Design review of a minibinder against bacterial ribonuclease P protein

A phenylalanine on one of the target's helices marks this site, with a tyrosine, several strand valines and many arginines and lysines around it. The target is the protein component of bacterial ribonuclease P, the enzyme that trims precursor tRNA.

Target sequence: MVRFTFPPSCRIRNRSEYDRVFAAGKSRHTANFRVVIAPAEGDSSRLGLVVSRKVGKAHTRNRVKRLTREWFRLNRHSFISAMDLVVVAKPGAAKLSFNELTLELETVIERWRRDSQSHS

Starting binder, 69 residues: QQRDWEDFEMEFDDDDGDGMYRQMRREMRAYARQNGLDPDNVLEVAEAGAEEDPMFRVMHDVMRDYLNQ

Predicted structure:
């Protein structure tokens, strides 16, 4: 049974971790996000978050972070392989509902899955 | 006219609040001064350093995404 958790080990936190994902990863973008995806360093997927200050005031930025973490928590066990993701929220992310955010980020994951299977 | 740090401030989800953003800003401004660029023109600095530093590259890409909305 899969537990939908977001433990501290699933966070990308420090500069060296962000740098590795940025250096090794590939960017994909949507209307409201840029997502950098690299193969995970360990057995579990991890999430880093970067939010433009233009998204809004602190409570709005915190909402975007919370919704993105919730999306990750619910979906990380469904990725085809462990990956390290840095999700960069653009200003337009402020207006997204959870369902809209989920749909947009799922598009990124699906494109990544398709590309990975094509190269097998 | 000028793309400064206020226009493109970023908040990283890290353990020390604004620490990573401040470090990035400090590094990019230092790069600018060493290369004769305006340390307050963030887009110019990010573009110039993008081939050498993955953080500059991502910052440049994000700024361009913002400008193309």
């Amino acid at each position: 049974m899969v537990r939908f958790t977001f433990p501290p080990s699933c966070r990308i936190r420090n500069r060296s971790e962000y740098d590795r994902v940025f250096a090794a990863g590939k960017s994909r973008h949507t209307a409201n996000f840029r997502v950098v995806i690299a193969p995970a360093e360990g057995d579990s997927s991890r999430l880093g978050l970067v939010v433009s200050r233009k998204v809004g005031k602190a409570h709005t930025r915190n909402r975007v972070k919370r919704l993105t973490r919730e999306w990750f928590r619910l979906n990380r066990h469904s990725f085809i392989s462990a990956m390290d993701l840095v999700v960069v929220a653009k200003p337009g992310a402020a207006k997204l509902s959870f369902n809209e955010l989920t749909l947009e980020l799922e598009t990124v994951i699906e494109r990544w899955r398709r590309d990975s299977q094509s190269h097998s | 006219q000028q793309r400064d740090w206020e226009d493109f401030e970023m908040e990283f989800d890290d353990d020390d609040g604004d620490g990573m953003y401040r470090q990035m800003r400090r590094e990019m401004r230092a790069y600018a001064r060493q290369n004769g660029l305006d340390p307050d023109n963030v887009l110019e600095v990010a573009e110039a350093g993008a081939e050498e530093d993955p953080m500059f590259r991502v910052m440049h890409d994000v700024m361009r995404d913002y400008l193309n909305q």

The structures and binding effects described here are computed, so they are plausible estimates and not measurements. Each step makes one substitution in the parent sequence, meaning the best binder up to that point.

The first step, V62A, shortens a valine in the binder's third helix that only grazes target R34 and V88. Predicted binding goes down sharply, and V62 stays. The variant cannot be placed reliably on the target, so the cause is uncertain, though the valine may support packing more than its light contacts suggest.

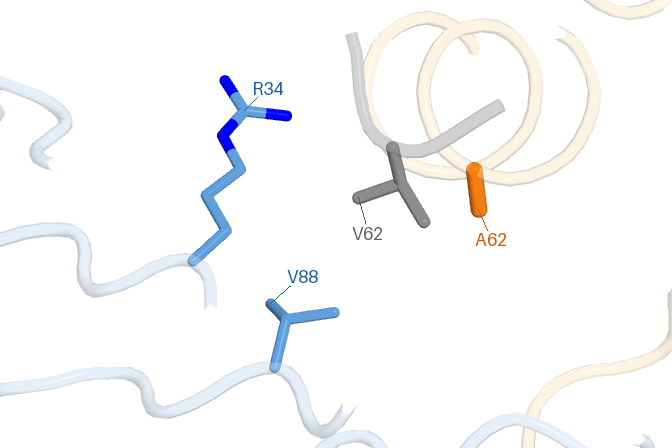
V62A is shown with the old side chain in gray, the new one in orange, and target R34 and V88 in blue. Only one of the repeated predictions is pictured each time, with dashes for its possible hydrogen bonds; some don't hold up in repeat predictions, and the text doesn't count them.

D15W replaces a loop aspartate that forms salt bridges with target R11 and R13. The predicted effect on binding is negative, and D15 is kept. No dependable bound structure emerges, but a bulky neutral ring is presumably a poorer partner for two arginines than a carboxylate.

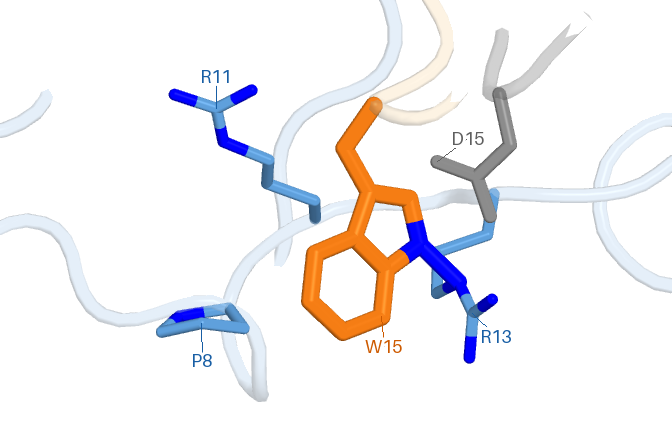
D15W is shown with target P8, R11 and R13.

D65K reverses the charge of a third-helix residue that pairs with target R34 and K90. The computed change in binding is a large decrease, so the substitution is dropped. The variant's placement is uncertain, although repulsion between the lysine and those basic residues could contribute.

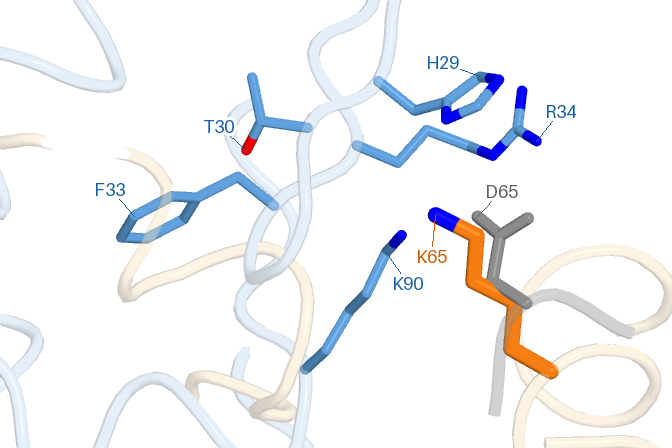
D65K is overlaid on the parent's pose, beside target H29, T30, F33, R34 and K90.

D18H alters a loop residue in marginal contact with target R53. The modelled interface is likely about as good as that of the parent sequence, which is retained. Histidine finds no lasting partner, suggesting that this position contributes little.

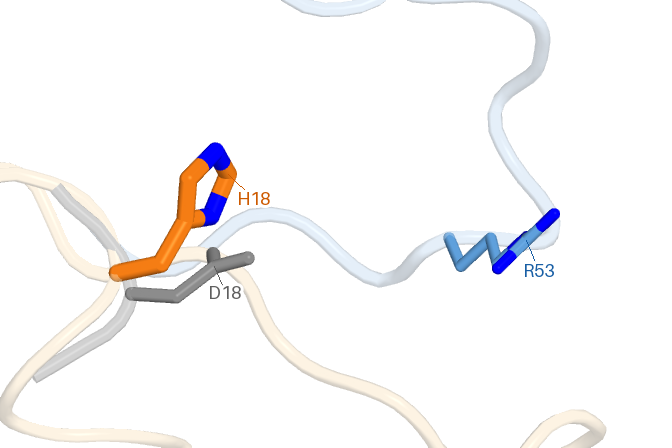
D18H is shown with target R53.

V58F enlarges a third-helix valine that rests against target F22. Predicted binding goes up, and the variant becomes the parent sequence. The ring keeps the F22 contact and also reaches V36 and V88 on the target's strands, probably filling hydrophobic space that valine leaves open.

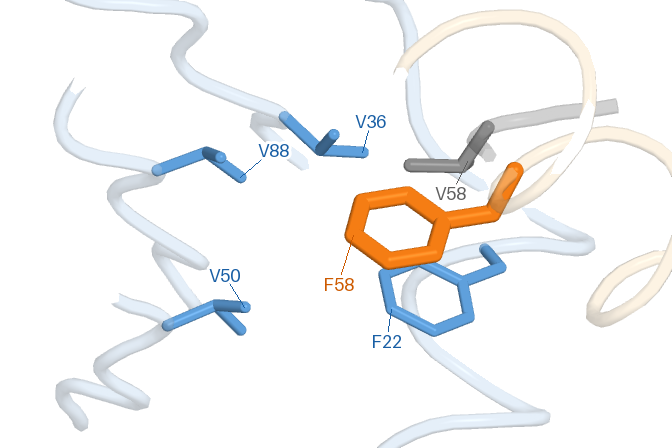
V58F is shown with target F22, V36, V50 and V88.

F58L exchanges that ring, with its contacts to target F22, V36 and V88, for a branched aliphatic chain. The expected effect on binding is negative, so F58 remains. Like valine, leucine touches only F22, which suggests that hydrophobicity needs to come with enough reach here.

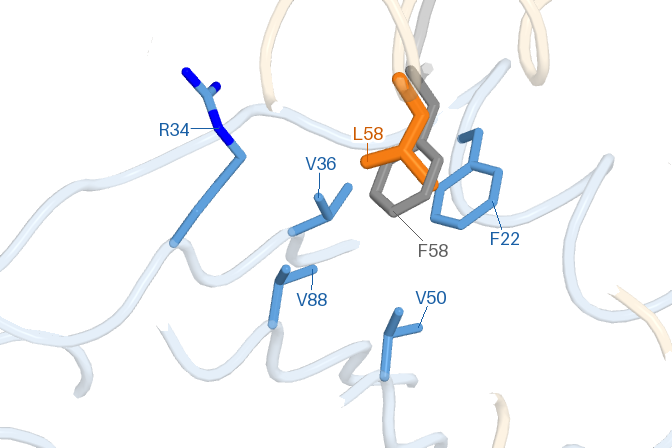
F58L is shown with target F22, R34, V36, V50 and V88.

F12V changes a residue on the binder's strand that lies against target Y18 and V50. The prediction is a decrease in binding, and F12 is kept. Valine touches the same two residues but presumably covers them less fully. Binder M20 also loses its contact with target N14.

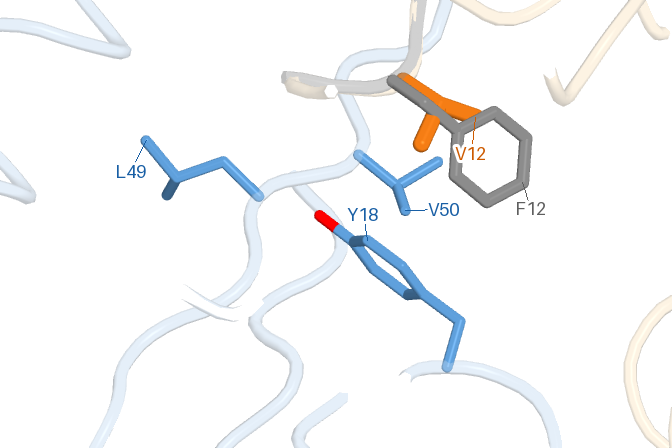
F12V is shown with target Y18, L49 and V50.

D65S puts a small neutral side chain in place of the aspartate, which in this parent pairs with target R34. The modelled interface is likely far worse than the parent's, and D65 stays. There is no trustworthy bound structure to inspect. Since serine adds no positive charge, losing the aspartate itself appears costly, even without repulsion.

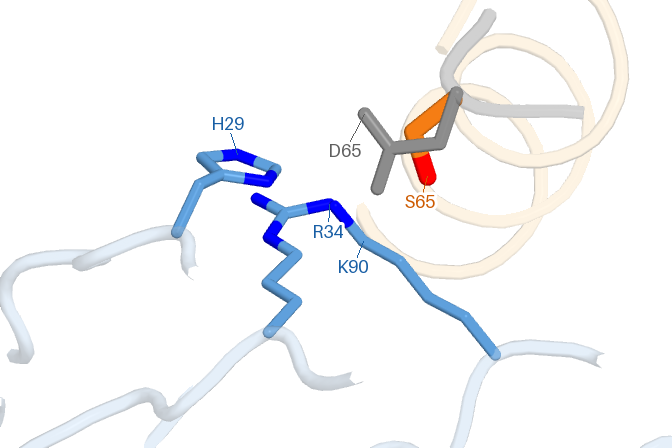
D65S is shown with target H29, R34 and K90.

Y66L replaces a third-helix tyrosine that hydrogen-bonds to target S52 and lies against S52, K54 and P91. Computed binding goes up, and L66 joins F58 in the parent sequence. Leucine keeps only the P91 contact, while binder M24 now meets target R15 and F22, and binder D65 regains its salt bridge to target K90. The smaller side chain may let the rest of the binder settle more favorably.

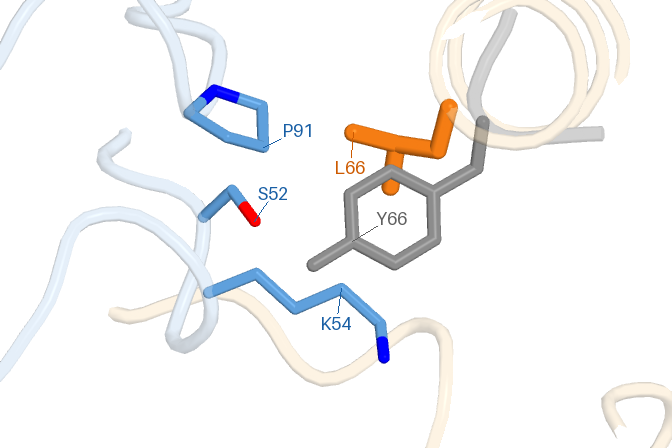
Y66L is shown with target S52, K54 and P91.

Q23R changes a glutamine in the first helix that just brushes target R15. The predicted effect on binding is neutral, and the parent keeps Q23. Arginine makes no persistent contact with the target, so its charge probably stays clear of the interface.

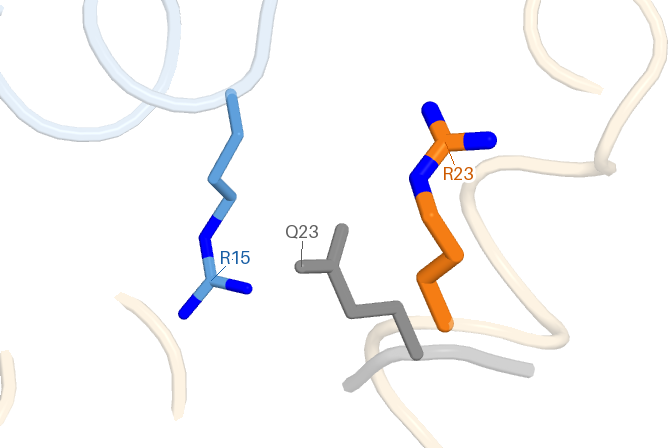
Q23R is shown with target R15.

M24Q swaps the neighboring methionine, which sits against target R15 and F22, for a polar residue of similar length. Binding is expected to decrease, and M24 is retained. Glutamine forms a hydrogen bond to R15 but no longer touches F22, and the new bond apparently does not repay the lost nonpolar packing.

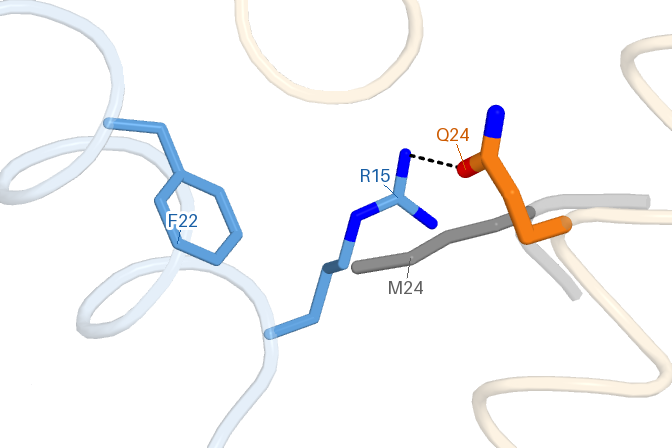
M24Q is shown with target R15 and F22.

D65E adds one methylene to the aspartate that bridges target R34 and K90. The predicted interface is likely much poorer than that of the parent sequence, so the substitution is set aside. Glutamate still pairs with R34 and adds a hydrogen bond to target H29, but it loses K90, and binder D61 loses its salt bridge to R34. Taken with the lysine and serine variants, this suggests that the position needs both the charge and the short reach of aspartate.

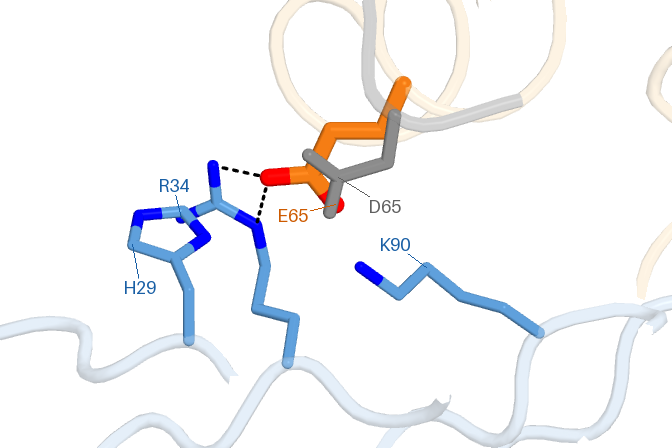
D65E is shown with target H29, R34 and K90.

D13E lengthens a loop aspartate that makes a backbone hydrogen bond with target L49 and a salt bridge with target R69. Predicted binding stays about level, and D13 is kept. Glutamate preserves both interactions and adds some packing against R69. The backbone bond does not depend on side-chain length, and the arginine can probably adjust to either acid.

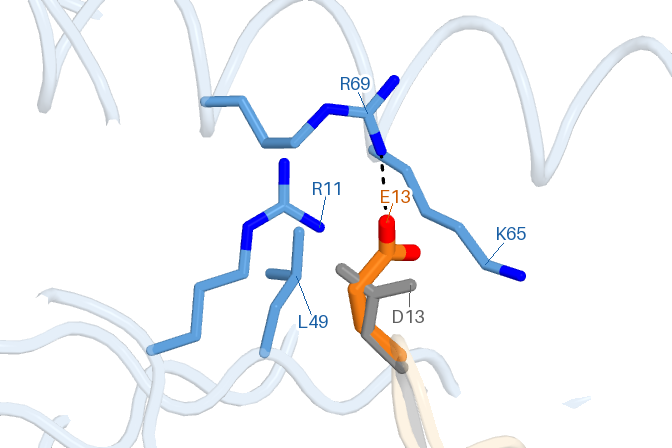
D13E is shown with target R11, L49, K65 and R69.

D4S removes a charge from a loop near the binder's N-terminus that has no stable contact with the target. The computed effect on binding is positive, and S4 enters the parent sequence. Serine has no stable target contact either. Binder D15 gains packing against target R13, but the contacts do not really explain the improvement.

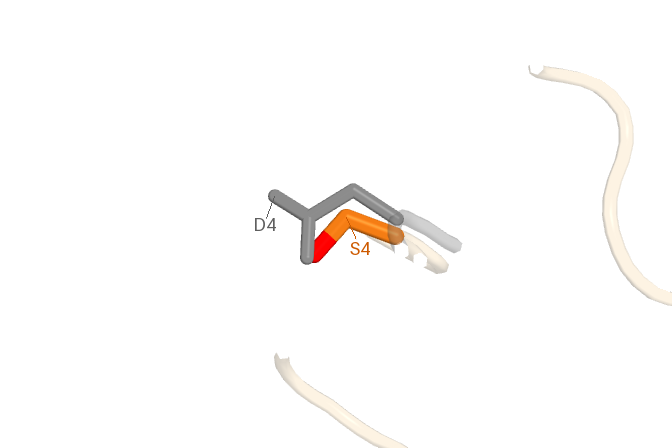
D4S is shown with no target residue near enough to draw.

P54F replaces a proline early in the third helix that nestles against target F22 and A23. The predicted change is a large decrease in binding, and P54 stays. Phenylalanine touches the same pair, but binder D65 loses its salt bridge to target K90. Binder D53 gains one with target R15 while also approaching the like-charged target D19. The larger ring, or the loss of proline's backbone constraint, may shift the helix.

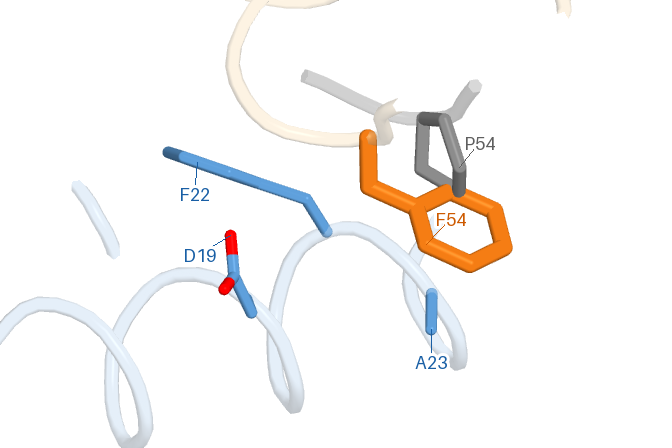
P54F is shown with target D19, F22 and A23.

M20E puts an acid in place of a first-helix methionine that lies across target N14, R15 and Y18. The modelled interface is likely far weaker than the parent's, and M20 is kept. Glutamate still touches R15 and hydrogen-bonds to its backbone, but gives up N14 and Y18. Despite the basic surroundings, this spot seems to prefer a flexible nonpolar chain.

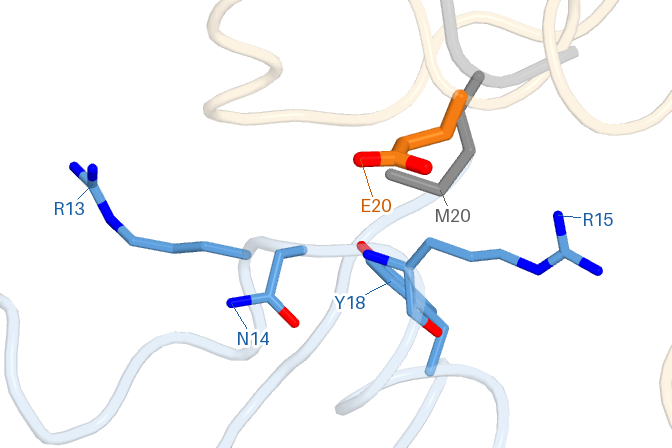
M20E is shown with target R13, N14, R15 and Y18.

The best design in the series is D4S+V58F+Y66L. It has a confidently modelled interface and is predicted to bind far better than the starting binder.

Final sequence: QQRSWEDFEMEFDDDDGDGMYRQMRREMRAYARQNGLDPDNVLEVAEAGAEEDPMFRFMHDVMRDLLNQ

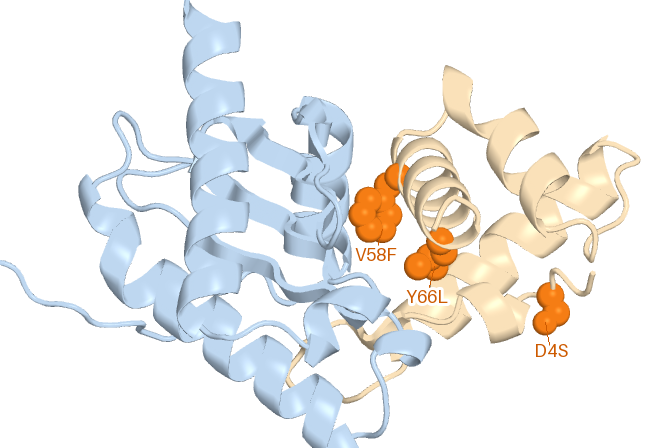
The whole final complex is shown with the target in pale blue, the binder in pale orange, and the side chains changed by D4S+V58F+Y66L as orange spheres.

The predictions favor a binder that covers target F22 and its neighbors with well-fitted nonpolar side chains. On the binder, that means an aromatic ring at 58 reaching target V36 and V88, another at 12 against target Y18 and V50, and methionines at 20 and 24. Proline is preferred at 54, valine at 62 and leucine over tyrosine at 66. Serine is favored at 4 for reasons that remain unclear.

Around that patch, the models pair the binder's strand region with the backbone of target L49, V51 and R53, and set acids against the basic residues. Binder position 65 is the most demanding acid tested, favoring aspartate between target R34 and K90. Position 15 favors its aspartate near target R13, position 13 accepts either acid, and positions 18 and 23 tolerate the substitutions tried. The predictions argue against shrinking binder residues 12, 58 or 62, making 20 or 24 polar, putting large rings at 15 or 54, and changing either the charge or the length of D65.